Side-chain requirements of a minibinder directed at NusB

A surface that mixes charged and nonpolar side chains poses a double problem: a binder must cover the hydrophobic groups without stripping water from charges it cannot compensate. The largely helical site considered here, on N utilization substance protein B (NusB) from Lihuaxuella thermophila, is such a surface. The starting binder has 90 residues, and each step makes substitutions in the best design so far, termed the baseline. All structures and binding effects described here come from prediction, not measurement.

Target sequence: MMSRRTARETAIQTLYQMEFHPEDNDAVIRERGAGLKGPDHTFFLQLVEGVKNHTALIDSVIGRFLKAGWSVERLSSVDRAILRLSVSCSL

Starting binder sequence: MSSKLLKIALLFLDFFDDPEGFTPEEGKKVWEKAIEILENDDDDDDDDEETAISIILSLIRILAALSKDKKKKGFAYIDDYFKKYRKEAQ

Here is the predicted structure of the unmutated complex.
Amino acid sequence: MMSRRTARETAIQTLYQMEFHPEDNDAVIRERGAGLKGPDHTFFLQLVEGVKNHTALIDSVIGRFLKAGWSVERLSSVDRAILRLSVSCSL
Amino acid sequence: MSSKLLKIALLFLDFFDDPEGFTPEEGKKVWEKAIEILENDDDDDDDDEETAISIILSLIRILAALSKDKKKKGFAYIDDYFKKYRKEAQ
């Protein structure tokens, strides 16, 4: 899929935005995904839902590889979104 | 820092998305692009550079660990170049 990079970028932006609007997650997902075409939109949804449904496992993996004294909670929201998506894609 | 992490994450995820399509030469090119991103730094953001590098290295270690279970041949080349990069930086 040539446009999988766009879906990944959009998913990271969505995960980031969801931290500022925790009560509106479905609306954020809908709004960010609106510009994606068929297969890219399907992939985007899989990415975002994968992180949502497995956040605790994903964060556990991330935490094991951060340097001593660091935790997922200490990451910037942007860095956390990037790492969460990256781990989710690799599981 | 987030711009570098984003660029590198997308670079590696694109690479791992094609499990049969990469040659050793393509793996080397991916690593060279990652190094260019890490070393592209006309910023005056020196205090964040160590933290940025640490987070990027953590990402690389995570992807290497997870890709072992998925038989992703291309990552072996990136992991080898990463080991060389660390030796040269010492």
């Amino acid at each position: 899929m040539m446009s999988r990079r766009t879906a990944r970028e959009t998913a990271i932006q969505t995960l980031y935005q969801m931290e500022f609007h925790p009560e509106d997650n479905d609306a954020v997902i809908r709004e960010r995904g609106a510009g994606l075409k068929g297969p890219d939109h399907t992939f985007f949804l899989q990415l975002v839902e994968g992180v949502k449904n497995h956040t605790a496992l994903i964060d556990s993996v991330i935490g094991r590889f951060l340097k001593a004294g660091w935790s997922v909670e200490r990451l910037s929201s942007v860095d956390r979104a990037i790492l969460r998506l990256s781990v989710s894609c690799s599981l | 820092m987030s711009s570098k992490l984003l660029k590198i994450a997308l670079l590696f995820l694109d690479f791992f998305d094609d499990p049969e399509g990469f040659t050793p030469e393509e793996g080397k090119k991916v690593w060279e692009k990652a190094i260019e991103i890490l070393e592209n730094d006309d910023d005056d953001d020196d205090d964040d550079e160590e933290t940025a590098i640490s987070i990027i290295l953590s990402l690389i270690r995570i992807l290497a660990a997870l890709s072992k279970d998925k038989k992703k041949k291309g990552f072996a080349y990136i992991d080898d170049y990463f080991k060389k990069y660390r030796k040269e930086a010492q």

1. The predicted effect of E50K, R61Y and A65Y on affinity is strongly detrimental. In binder helix 3, Arg61 and Ala65 lie against target Phe65, while Glu50 grazes target Lys67. The variant cannot be placed reliably. Two tyrosines may crowd the phenyl ring, and the new lysine may repel the target's, but these causes cannot be separated.

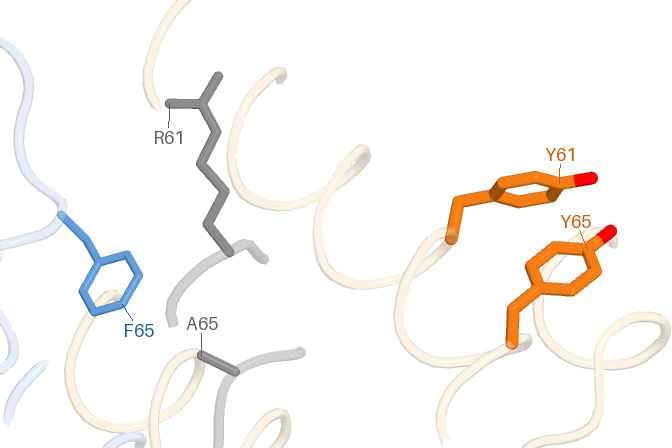
R61Y and A65Y overlaid on the baseline pose near target Phe65, with old side chains gray, new ones orange and target residues blue. Each close-up shows one of several predicted models, with close polar atoms joined by dashes; the text counts only contacts that most of the models share.

2. L59F can be regarded as a downgrade to predicted binding. Leu59, in binder helix 3, rests on target Leu83; phenylalanine keeps that contact and adds target Ser86. The contacts alone do not explain the decline.

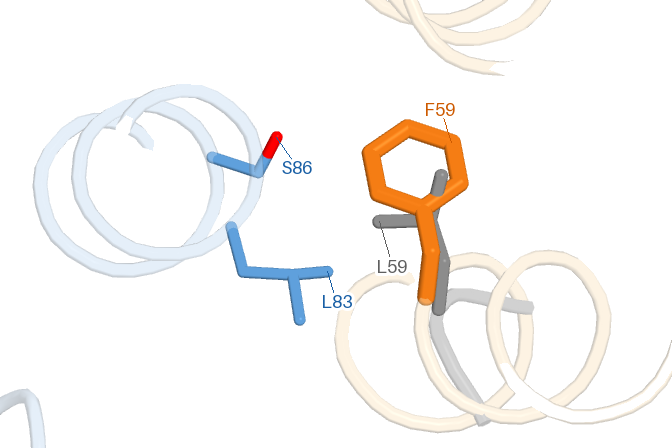
L59F beside target Leu83 and Ser86.

3. Judged against the baseline, the computed effect of D17N, S54E and R61T on binding is a large reduction. Asp17, in binder helix 1, forms salt bridges with target Arg4 and Arg8; in helix 3, Ser54 brushes target Lys67 and Arg61 meets target Phe65. No dependable complex emerges. Asparagine's lack of charge and threonine's short reach are both plausible causes.

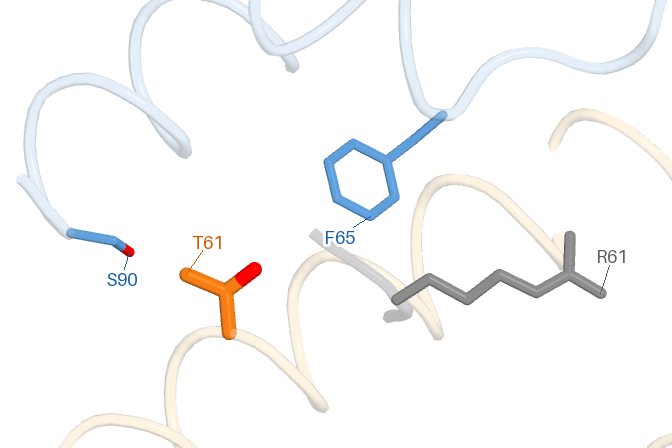
R61T overlaid on the baseline pose, with target Phe65 and Ser90.

4. The variant carrying D17Q, S54Y and R61F has far lower predicted affinity than the baseline. Its binding mode is uncertain. The same three binder positions change, now with aromatic rings in helix 3. A neutral amide again replaces the carboxylate facing target Arg4 and Arg8, suggesting that the charge matters, although both steps also remove binder Arg61.

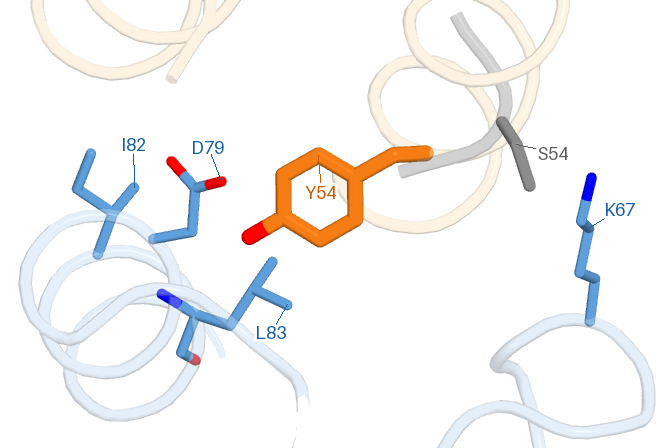
S54Y overlaid on the baseline pose, with target Lys67, Asp79, Ile82 and Leu83.

5. The expected effect of L13S on affinity is severely detrimental. Leu13, in binder helix 1, sits among target Arg8, Ser86 and Cys89, and with serine the binder has no well-defined placement. This single substitution isolates the position: a small hydroxyl side chain probably cannot replace the nonpolar surface that leucine buries.

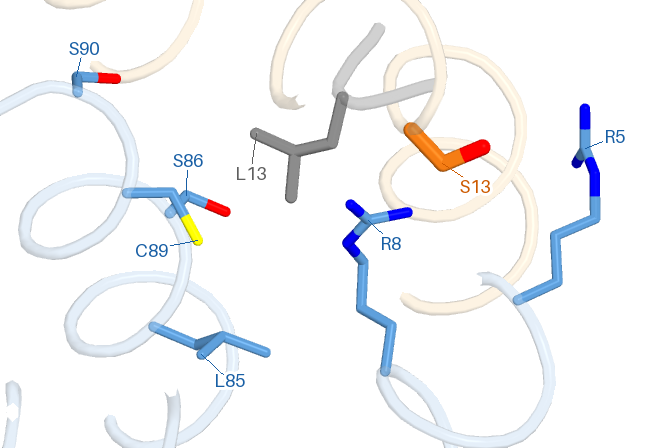
L13S amid target residues including Arg8, Ser86 and Cys89.

6. S54D amounts to an upgrade to predicted binding. Where binder Ser54 scarcely reaches target Lys67, aspartate lies against it and forms a salt bridge, the likely source of the gain. Elsewhere, binder Ile62 meets target Ile62, while binder Met1 and Ile55 lose contact with target Asp79 and Leu75, respectively. S54D is carried forward.

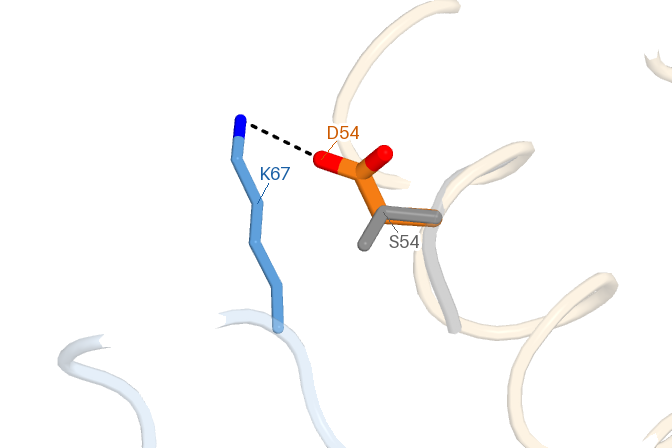
S54D beside target Lys67.

7. Relative to the new baseline, A9T, F16N and S58E bring a large reduction in modelled binding. In binder helix 1, Ala9 grazes target Ile82 and Phe16 covers target Ser90. In helix 3, Ser58 hydrogen-bonds to the backbone of target Phe65 and touches target Leu66. The variant yields no trustworthy arrangement. Burying glutamate beside these nonpolar residues could be costly, but the other substitutions may contribute.

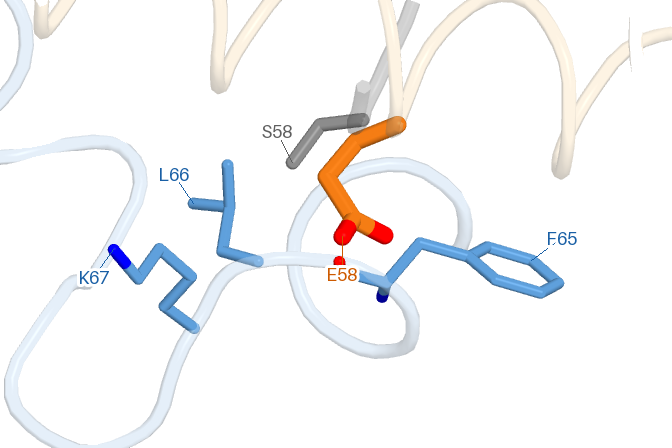
S58E with target Phe65, Leu66 and Lys67.

8. With S2L, D14W and T51Q, predicted affinity is lower than the baseline's. Leu2, in the binder's N-terminal loop, makes firmer contact with target Val78 than serine does. However, replacing Asp14 in helix 1 removes salt bridges to target Arg5 and Arg8, leaving a tryptophan that only skims the latter. In helix 3, Gln51 largely loses threonine's contact with target Trp70. The lost ion pairs and packing plausibly outweigh the added contact.

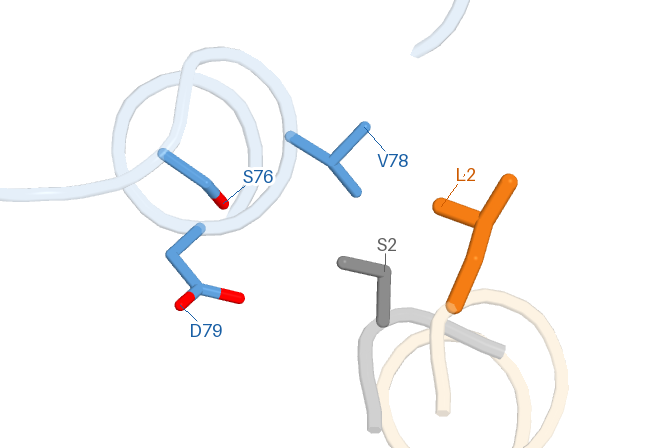
S2L near target Ser76, Val78 and Asp79.

9. The computed effect of F16A, S58V and K83I on affinity is beneficial. Binder Val58 gives up serine's hydrogen bond but nestles against target Phe65, Leu66 and Leu83, a nonpolar setting suited to its methyl groups. Binder Ala16 loses phenylalanine's contact with target Ser90, and position 83, in binder helix 4, has no persistent target contact before or after. Valine offers the most visible explanation, though its effect is not isolated. All three substitutions enter the baseline.

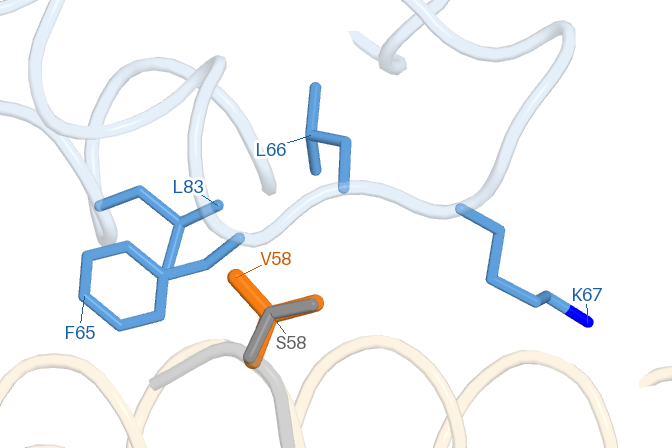
S58V with target Phe65, Leu66, Lys67 and Leu83.

10. S2K, I55N and V58I together represent an upgrade to expected binding. Binder Lys2 loses serine's contact with target Val78, and Asn55, in helix 3, only brushes target Asp79, against which isoleucine rests in the baseline. Binder Ile58 retains target Phe65 and Leu66 but not Leu83. The gains appear elsewhere: binder Met1 reaches target Ile12 and Gln13, and binder Leu66 reaches target Val61. The benefit may therefore be indirect, and all three substitutions are kept.

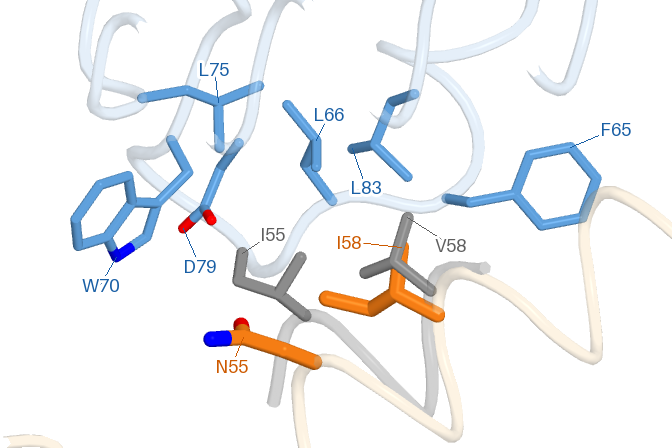
V58I and I55N among target residues including Phe65, Leu66 and Asp79.

11. Against this baseline, the predicted effect of L11I, R61K and L66R on binding is a large reduction. Position 11, in binder helix 1, remains marginal to target Arg5, and binder Lys61 preserves the contact with target Phe65. In helix 3, Arg66 keeps target Ser90 and adds Leu91 but abandons Val61 and Val87, suggesting that a charged group suits these valines poorly. Binder Arg86 also approaches target Lys67, a possible repulsion.

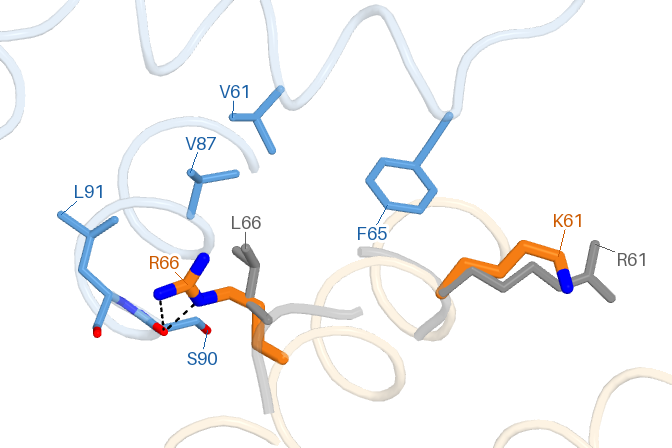
L66R and R61K with target Val61, Phe65, Val87, Ser90 and Leu91.

12. The variant combining A9F, R61K and L66R has far lower computed affinity than the baseline. It repeats the preceding helix 3 substitutions and puts a ring at binder position 9, where alanine lightly touches target Ile82 and Ser86. Crowding may compound the loss of binder Leu66, but there is no reliable complex to examine.

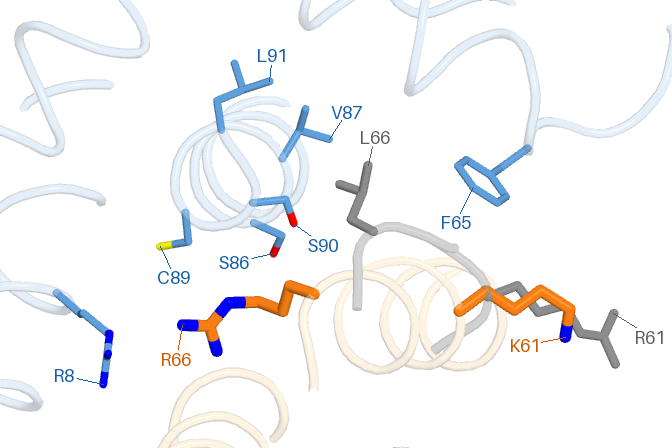
L66R and R61K near target residues including Phe65, Val87 and Ser90.

13. The modelled effect of L13E, D54P and I62T on affinity is strongly detrimental. The variant's placement is unresolved, and each substitution has a plausible cost. Glutamate puts charge where binder Leu13 meets target Arg8, Ser86 and Cys89. Proline removes the partner of target Lys67 and may distort helix 3. Threonine offers less nonpolar surface to target Ile62 and Phe65.

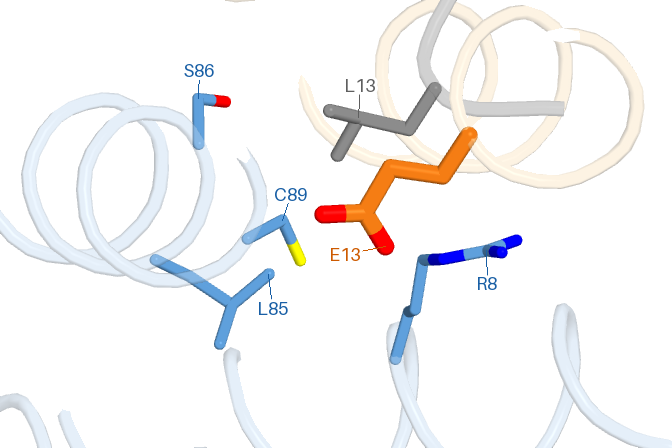
L13E overlaid on the baseline pose, with target Arg8, Leu85, Ser86 and Cys89.

14. L6A, E26K and I58S can be considered jointly neutral for predicted binding. In binder helix 1, Ala6 keeps target Ile82 but loses Ile12, which binder Leu10 picks up. Position 26, in helix 2, makes no lasting target contact in either form. Binder Ser58 exchanges packing against target Phe65 and Leu66 for a hydrogen bond to the former's backbone. These trades may offset one another, and the baseline is unchanged.

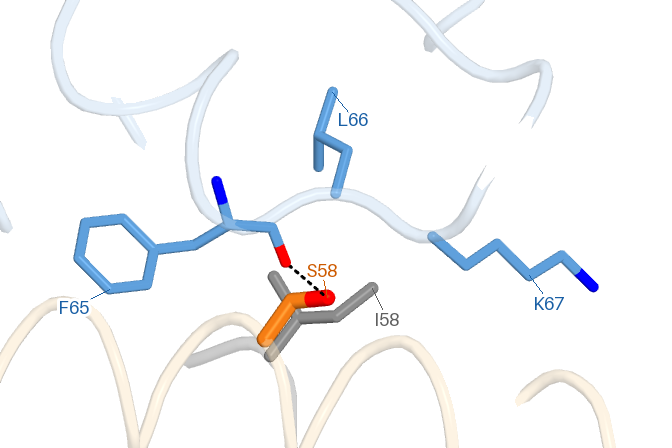
I58S with target Phe65, Leu66 and Lys67.

15. The effect of A9F alone, judged against the baseline, is a large reduction in predicted binding. The ring engages target Ile12, Ile82, Leu85 and Ser86, well beyond alanine's reach. Yet binder Leu10 loses target Arg8, and binder Leu13 loses target Ser86 and Cys89. The added bulk appears to wedge helix 1 away from more valuable contacts.

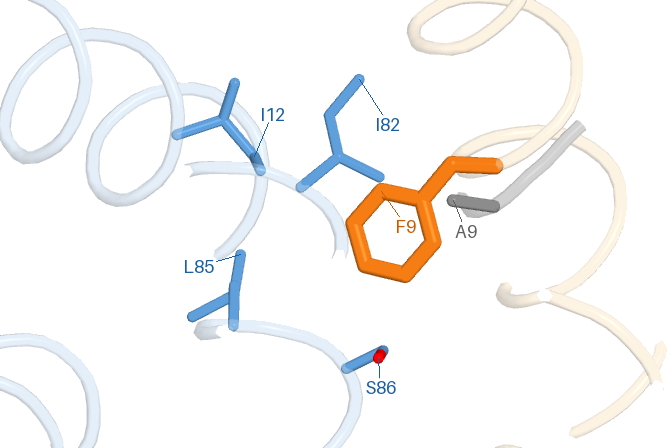
A9F among target Ile12, Ile82, Leu85 and Ser86.

16. With M1Y, L11W and L66Y, expected affinity is far lower than the baseline's. Binder Met1 spans target Ile12, Gln13, Tyr16 and Val78, whereas the less flexible tyrosine merely grazes Gln13. Binder Trp11 stays peripheral to target Arg5. Binder Tyr66 loses target Val87 but adds Phe65, Leu91 and a hydrogen bond to Arg64, while binder Leu13 and Ala65 part from target Cys89 and Phe65, respectively. The lost packing probably outweighs these additions, though no single cause is established.

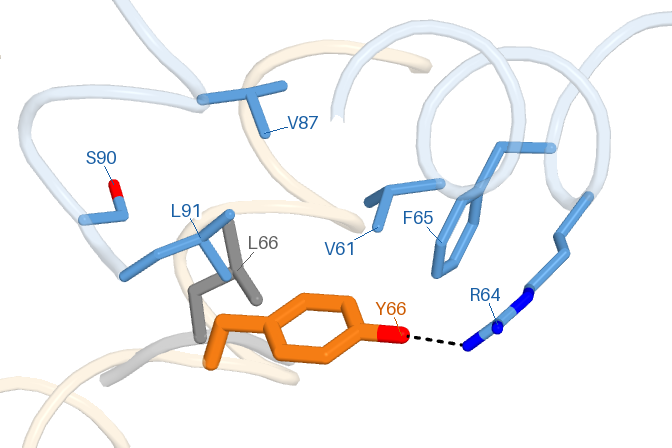
L66Y with target residues including Val61, Arg64, Phe65 and Val87.

The best design overall is that of step 10, which is predicted to bind far better than the start. It carries S2K, F16A, S54D, I55N, S58I and K83I.

Final binder sequence: MKSKLLKIALLFLDFADDPEGFTPEEGKKVWEKAIEILENDDDDDDDDEETAIDNILILIRILAALSKDKKKKGFAYIDDYFIKYRKEAQ

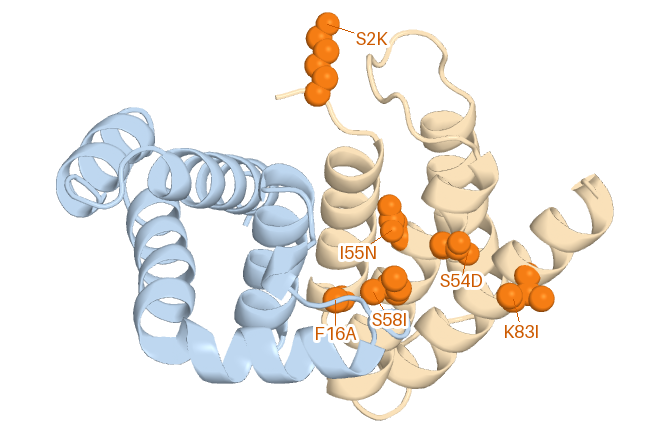
The final complex, with the target pale blue, the binder pale orange and side chains that differ from the start as orange spheres.

The predictions favor a binder that pairs the target's basic residues with carboxylates and covers the neighboring surface with aliphatic side chains. Binder Asp14 and Asp17 engage target Arg4, Arg5 and Arg8 between them, and binder Asp54 pairs with target Lys67, the only gain traced to one substitution. Nonpolar contact comes from binder Met1, the helix 1 leucines, notably Leu13, and Leu59, Ile62 and Leu66 in helix 3, with binder Arg61 and Ala65 resting on target Phe65. Binder position 58 accepts valine or isoleucine, although a hydrogen-bonding serine remains competitive in the combination tested.

The predictions disfavor serine at binder position 13 and phenylalanine at positions 9 and 59. With less certainty, because the substitutions come in groups, they also disfavor removing the interface aspartates or replacing binder Met1, Arg61 or Leu66. On this surface, a larger side chain that gains contacts of its own can still lower predicted affinity.